Scientist: A tryptophan sits among acidic residues on a helix of our target, a DUF3240 domain-containing protein from Betaproteobacteria.

The target sequence is MESALLTLNVPPALEEALVDWLLEQPHVQGFTSMQVYGHGSGASAMSVGEQVLGRQKRTQFMLHGEVSGLERLLQDLRQEYPRAGLHYFLSPVISAGPIAGESPE

The starting 80-residue minibinder is SAAVDRLLANPEFRESALQFIRRYAGDDLDGALSDPENVRRLRAGFYALAVEYGGGELDSDEVKELQERVIALFREEQRQ

Backbone model:
């Protein structure tokens, strides 16, 4: 079973919706989020403030899991949120998990 | 907000937004809005329509305002 990291960039206007949606997915064990700026987007997609600064605010989610599960999640996102301005990277993961000791049993 | 006012003043945008909500509401708007998945899909759809019609990327408050105002317009048209 191969592990991957899904990095998902979401417009801030849709952050709350995507958090709620992700929490309802049965194979999503958890995720982290942070506020980032995207650079190089066309001016027509930017707010007035973003046009002055030359950057777009985005909420970036990171979640890991099995590649097959993350690919299904991406297919669901394509169906549920087409044209919502979502952008993703799917990256291989060498290893992931909690820092935990092995039981001597 | 000024961005939402401009979008709703555009009759092509207004008709597109009303047709979009009609697809999810059918004959039962209140039932459709009670499903959190439908509310999320509507919000994302209004965000996308605003970009398509040159309104730019609405912020969270603006897209919520747009959604509320389109729902109100839809209710008014159903009563007529």
């Amino acid at each position: 079973m191969e592990s991957a990291l899904l990095t998902l960039n979401v417009p801030p206007a849709l952050e709350e919706a995507l958090v709620d949606w992700l929490l309802e997915q049965p194979h999503v064990q958890g995720f982290t989020s942070m506020q980032v700026y995207g650079h190089g987007s066309g001016a027509s997609a930017m707010s007035v403030g973003e046009q002055v600064l030359g950057r777009q605010k985005r909420t970036q989610f990171m979640l890991h899991g099995e590649v097959s599960g993350l690919e299904r999640l991406l297919q669901d996102l394509r169906q549920e949120y087409p044209r919502a301005g979502l952008h993703y990277f799917l990256s291989p993961v060498i290893s992931a998990g909690p820092i935990a000791g092995e039981s001597p049993e | 907000s000024a961005a939402v006012d401009r979008l709703l003043a555009n009759p092509e945008f207004r008709e597109s937004a009303l047709q979009f909500i009609r697809r999810y509401a059918g004959d039962d708007l209140d039932g459709a809005l009670s499903d959190p998945e439908n509310v999320r899909r509507l919000r994302a759809g209004f965000y996308a329509l605003a970009v398509e019609y040159g309104g730019g990327e609405l912020d969270s408050d603006e897209v919520k305002e747009l959604q509320e105002r389109v729902i109100a317009l839809f209710r008014e048209e159903q009563r007529q």

Colleague: Every structure and binding effect here is a computed estimate, untested by experiment. Each mutant carries substitutions in the binder and is compared with the template, the best design so far.

Scientist: Suppose I claim Ser60→Ala improves binding. Do you agree?

Colleague: No, the prediction is about equal. Either side chain, in helix 5, only grazes target Ala13, so the hydroxyl seems dispensable.

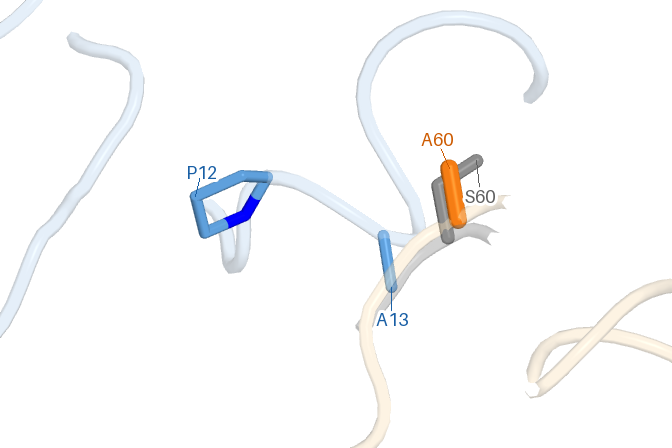
Ser60→Ala near target Pro12 and Ala13, with the old side chain gray, the new orange and target residues blue. Dashes in these pictures mark polar contacts in a single prediction; a bond that most other predictions lack is treated as absent in the text.

Scientist: True or false: Arg40→Glu/Leu58→Val/Val63→Phe would outperform the template.

Colleague: False, it is predicted to underperform, with no reliable pose. Arg40, in helix 4, lies against target Ala17, Asp20, Trp21 and Tyr81 and forms a salt bridge with Glu24. Glutamate could be repelled there, though the other substitutions, both near target Ala13, may contribute.

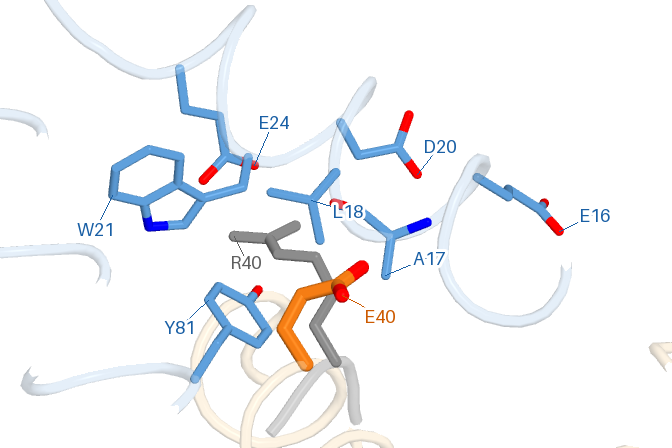
Arg40→Glu, overlaid on the earlier pose, near target Asp20, Trp21 and Glu24.

Scientist: Is binding worse or better with Glu37→Arg?

Colleague: Better, by prediction, and this becomes the template. Glu37, in helix 4, sits near the like-charged target Glu80. Arginine merely brushes target Glu24, so the gain probably comes from relieving repulsion.

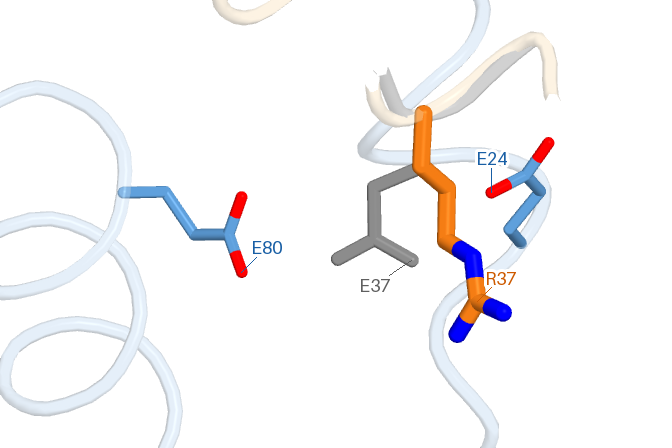
Glu37→Arg with target Glu24 and Glu80.

Scientist: What is the expected outcome of Arg40→Lys/Glu57→Leu?

Colleague: Probably greatly diminished binding, and the placement is uncertain. Lysine keeps the charge but lacks arginine's broad guanidinium group. Leucine cannot reproduce the salt bridge from the binder's loop residue Glu57 to target Arg58. Either could matter.

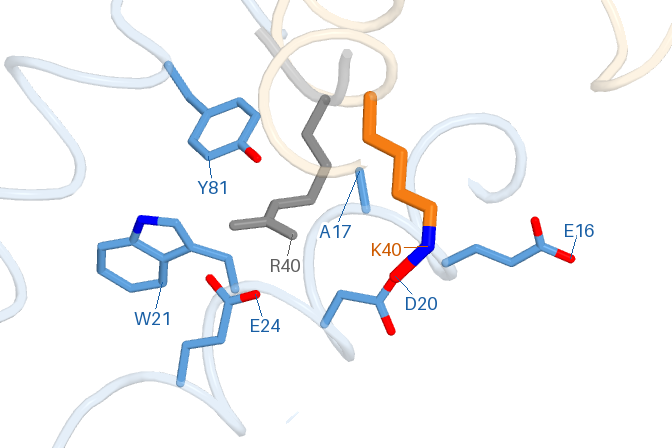
Arg40→Lys near target Asp20, Trp21 and Glu24.

Scientist: Is Ser16→Glu expected to enhance or reduce affinity?

Colleague: Expected to do neither. This helix 2 position makes no lasting target contact with either side chain.

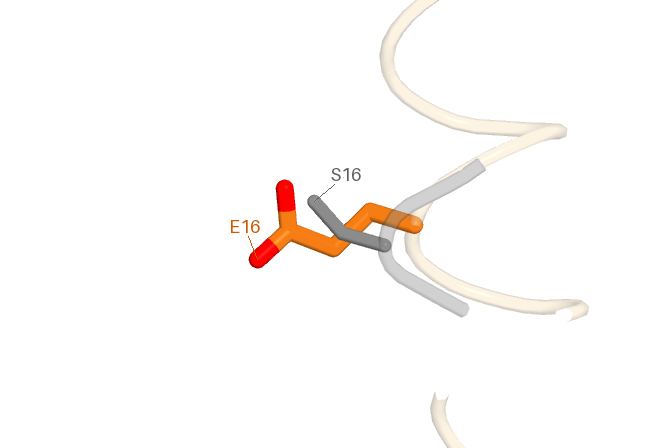
Ser16→Glu, with no target residue close enough to draw.

Scientist: Is Ala48→Gly/Gly56→Val harmful or helpful?

Colleague: Helpful, the predictions suggest, and both carry forward. Glycine in helix 4 gives up most of alanine's packing against target Arg83. Valine in the loop skims target Ser44 and Ala45, much as glycine did. These contacts don't explain the gain.

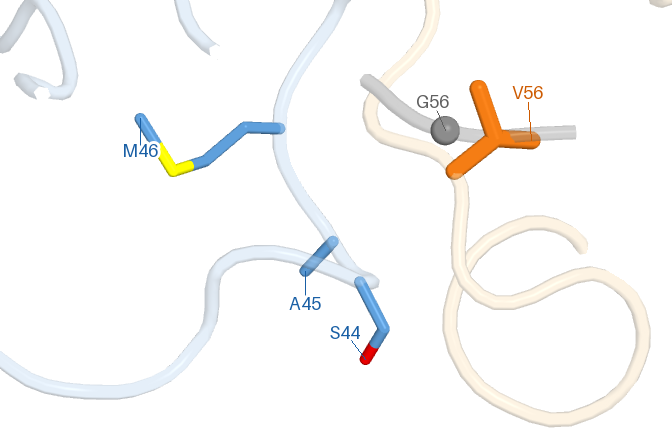
Gly56→Val beside target Ser44, Ala45 and Met46.

Scientist: I claim Arg37→Gln makes a better binder. Agreed?

Colleague: Agreed, it is predicted to bind better and becomes the template. Where arginine hardly reached target Glu24, glutamine hydrogen-bonds to target Glu80 and Tyr81. The shorter, neutral amide seems to fit better, although binder Arg40 stops packing against target Asp20.

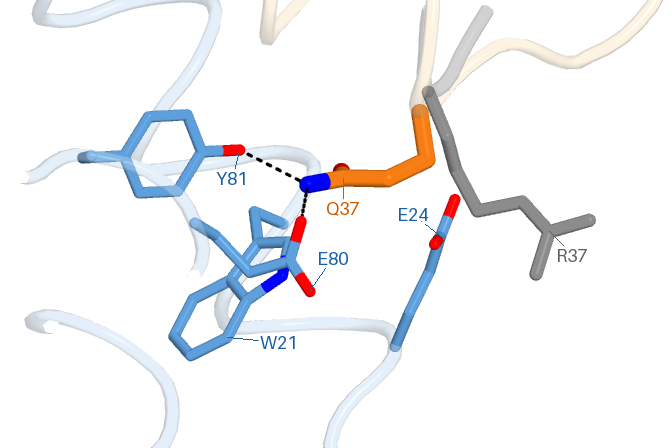
Arg37→Gln among target Trp21, Glu24, Glu80 and Tyr81.

Scientist: Arg41→His/Gly55→Phe/Glu57→Asp would beat the template: true or false?

Colleague: False, it falls far behind in the predictions. In helix 4, histidine trades Arg41's salt bridge with target Glu80 for a hydrogen bond and packing. In the loop, the shorter Asp57 loses target Gln56 and Arg58 while staying near the like-charged Glu50, and Phe55 finds no partner. The lost salt bridges plausibly outweigh the added packing.

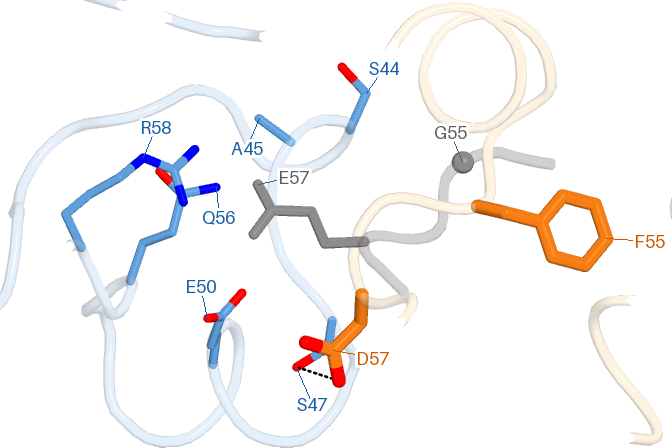
Glu57→Asp and Gly55→Phe near target Ala45, Glu50, Gln56 and Arg58.

Scientist: Does binding get worse or better with Phe20→Leu?

Colleague: Neither; it is predicted to be unchanged. In this template, neither side chain reaches the target consistently from helix 2.

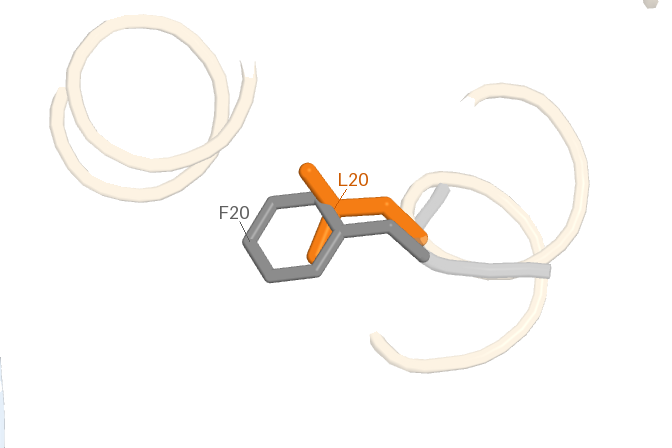
Phe20→Leu, with no target residue within drawing range.

Scientist: What should we expect from Arg40→Glu/Arg43→Asp?

Colleague: Much weaker predicted binding, without a dependable pose. Arg40 pairs with target Glu24, while Arg43, a helical turn along, just touches target Leu14. Two new carboxylates probably suit this acidic target helix poorly.

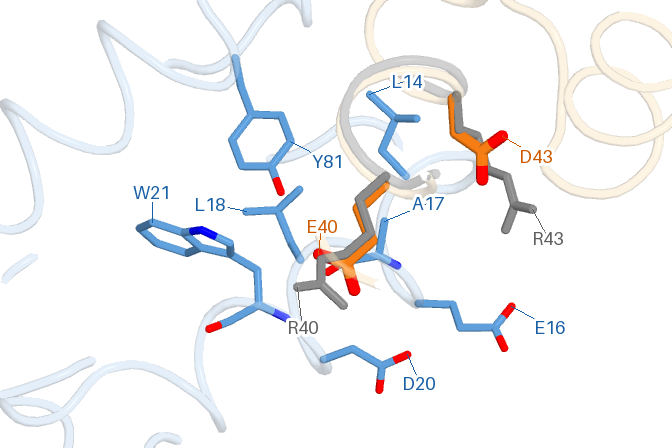
Arg40→Glu and Arg43→Asp, overlaid on the earlier pose, near target Leu14, Glu16, Asp20 and Trp21.

Scientist: Would Arg23→Glu/Arg43→Tyr raise or lower affinity?

Colleague: It is expected to lower it. Position 23, in helix 2, stays clear of the target. Tyr43 gains packing on target Leu14 and a hydrogen bond to the Ala13 backbone, but binder Arg40 loses target Tyr81. The binder's more negative charge might matter, though the contacts leave the cause unclear.

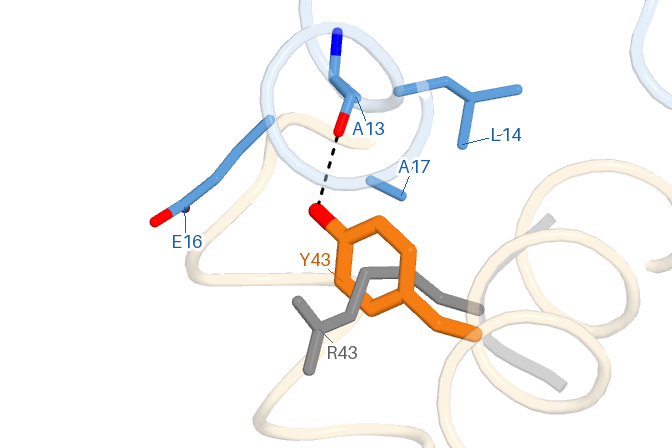
Arg43→Tyr beside target Ala13, Leu14, Glu16 and Ala17.

Scientist: Does Gln37→His/Glu52→Asp/Ser60→Tyr hurt or help?

Colleague: It hurts predicted binding badly. His37 loses glutamine's hydrogen bonds to target Glu80 and Tyr81. Asp52, in helix 4, keeps the salt bridge to target Arg83. Tyr60 hydrogen-bonds to target Glu16, but binder Lys64 loses its salt bridge there. The missing amide is a plausible cause, though it isn't isolated.

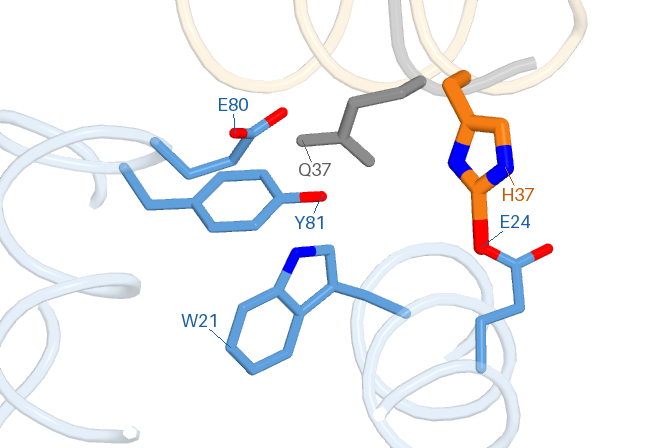
Gln37→His near target Glu24, Glu80 and Tyr81.

Scientist: My claim is that Gly45→Asp/Tyr47→Phe/Lys64→Ser binds better. Agree or disagree?

Colleague: Agree, as a prediction, and all three enter the template. In helix 4, Asp45 forms a salt bridge with target Arg83 where glycine offered nothing, and Phe47 covers target Pro11, Ala13 and Leu14 as tyrosine did. Ser64, in helix 5, gives up the salt bridge to target Glu16. Binder Phe20 and Arg23 now lie near target Arg83, and Arg43 hydrogen-bonds to the target's Ala13 backbone. The new charge pair may help, but credit belongs to the combination.

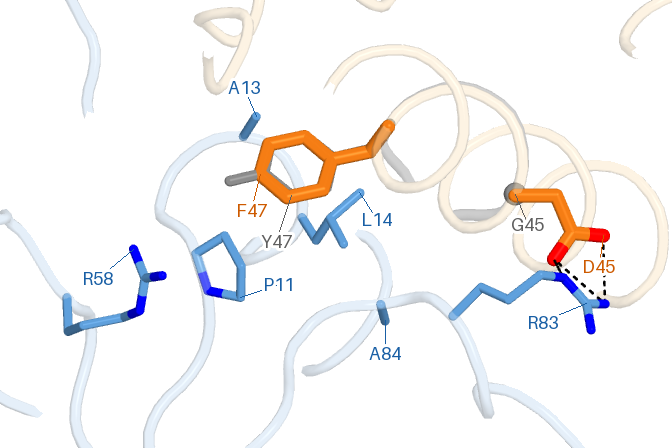
Tyr47→Phe and Gly45→Asp with target Pro11, Ala13, Leu14 and Arg83.

Scientist: True or false: Phe20→Gly/Arg43→Glu/Asp45→Glu would outdo the template.

Colleague: False, it is predicted to do far worse. Glu45 still pairs with target Arg83, but Gly20 loses the packing there, and Glu43 loses the bond to target Ala13. Binder Gln37 also leaves target Glu80 and Tyr81 for Glu24, and Arg40 leaves target Trp21, suggesting a wider disturbance.

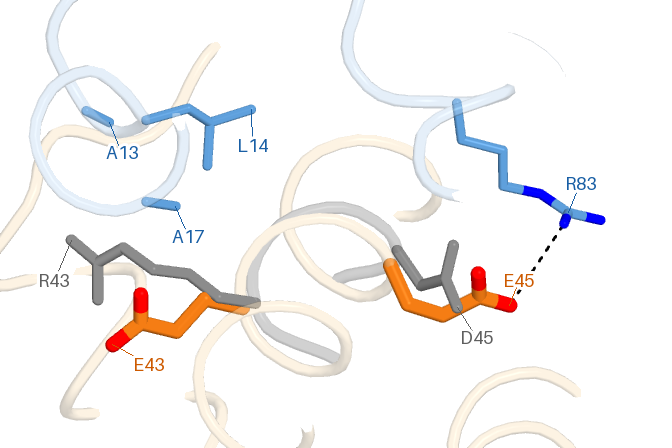
Arg43→Glu and Asp45→Glu with target Ala13, Leu14, Ala17 and Arg83.

Scientist: Is binding better or worse with Ala44→Glu?

Colleague: Far worse in the predictions, with no convincing docking arrangement. Ala44, in helix 4, nestles against target Leu14 and Tyr81. A larger, charged side chain probably cannot fit that nonpolar spot.

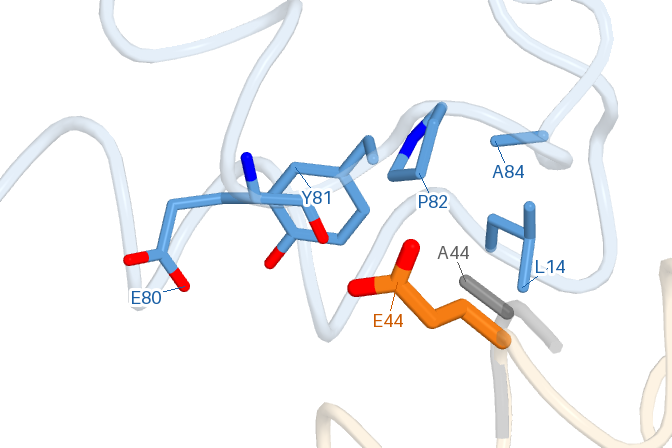
Ala44→Glu near target Leu14 and Tyr81.

Scientist: What is the likely outcome of Arg43→Leu?

Colleague: Predicted binding is essentially unchanged, so arginine stays. Leucine keeps the packing on target Leu14 but drops the hydrogen bond to Ala13, suggesting that neither that bond nor the positive charge is essential.

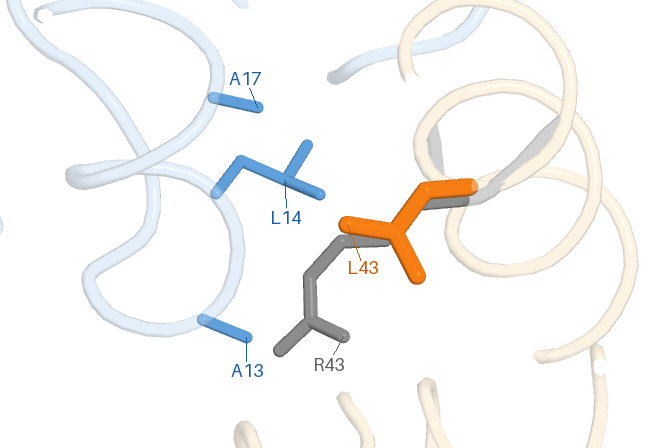
Arg43→Leu beside target Ala13, Leu14 and Ala17.

Scientist: Should Tyr24→Leu/Val63→Trp enhance or reduce affinity?

Colleague: A large reduction is expected, and the pose is unresolved. Tyr24, in helix 2, has no regular target contact, and Val63, in helix 5, only brushes target Ala13. Changing their sizes might disturb the binder's own packing, but the contacts can't tell us.

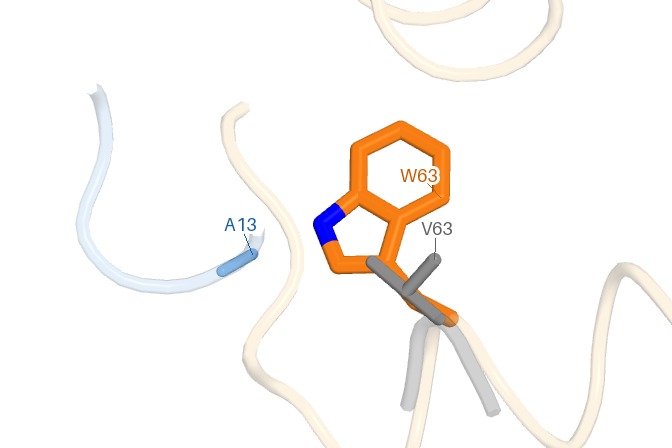
Val63→Trp near target Ala13.

Scientist: Is Arg43→Met/Leu58→Glu/Ser60→Thr helpful or harmful?

Colleague: Very harmful, by prediction, with no trustworthy placement. Since leucine at 43 and alanine at 60 were tolerated, suspicion falls on putting a charge in place of loop residue Leu58, near target Ala13. That substitution never appears alone, however.

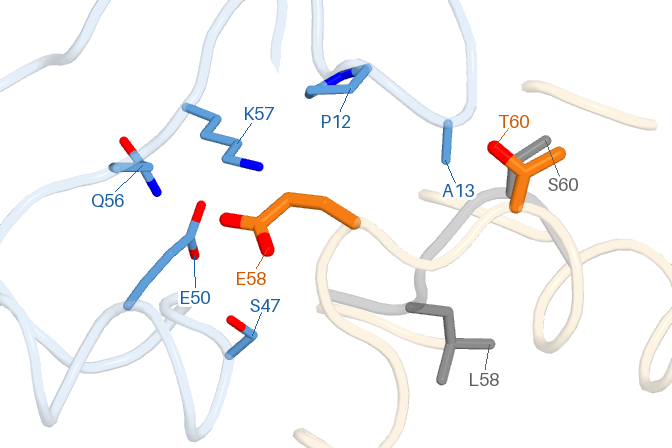
Leu58→Glu and Ser60→Thr, overlaid on the earlier pose, near target Pro12, Ala13 and Glu50.

Scientist: Which design comes out best overall?

Colleague: The one carrying Glu37→Gln/Gly45→Asp/Tyr47→Phe/Ala48→Gly/Gly56→Val/Lys64→Ser. It is predicted to bind far better than the starting design, with a confidently modeled interface.

Its sequence is SAAVDRLLANPEFRESALQFIRRYAGDDLDGALSDPQNVRRLRADFFGLAVEYGGVELDSDEVSELQERVIALFREEQRQ

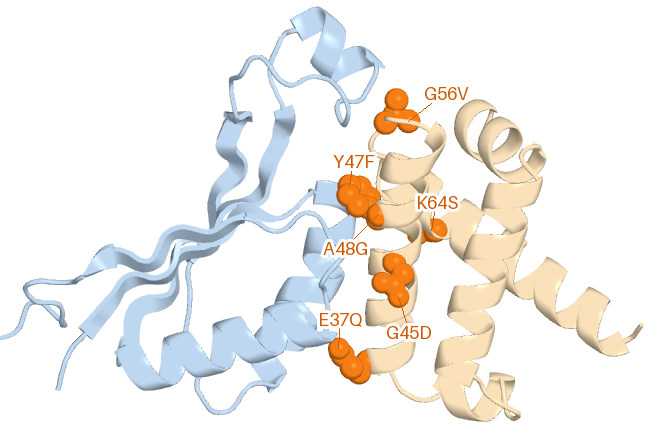
The final complex, with the target pale blue, the binder pale orange and side chains that differ from the start as orange spheres.

Scientist: So what does this target want from a binder?

Colleague: The predictions favor an interface carried by helix 4. Its polar end has glutamine at 37 bonding to target Glu80 and Tyr81, Arg40 lying across target Trp21 to reach Glu24, and Arg41 pairing with target Glu80. Further along, a small Ala44 and an aromatic residue at 47 cover the nonpolar patch around target Leu14, which either arginine or leucine at 43 can also contact. Acidic residues suit the target's arginines, with Asp45 meeting Arg83 and the loop's Glu57 meeting Arg58.

The predictions disfavor glutamate at 37 or 44. Mutants with acids at 40 or 43, or replacements of Arg41, Glu57, Leu58 or Val63, also fare poorly, although those substitutions always come with others, so their individual costs remain uncertain.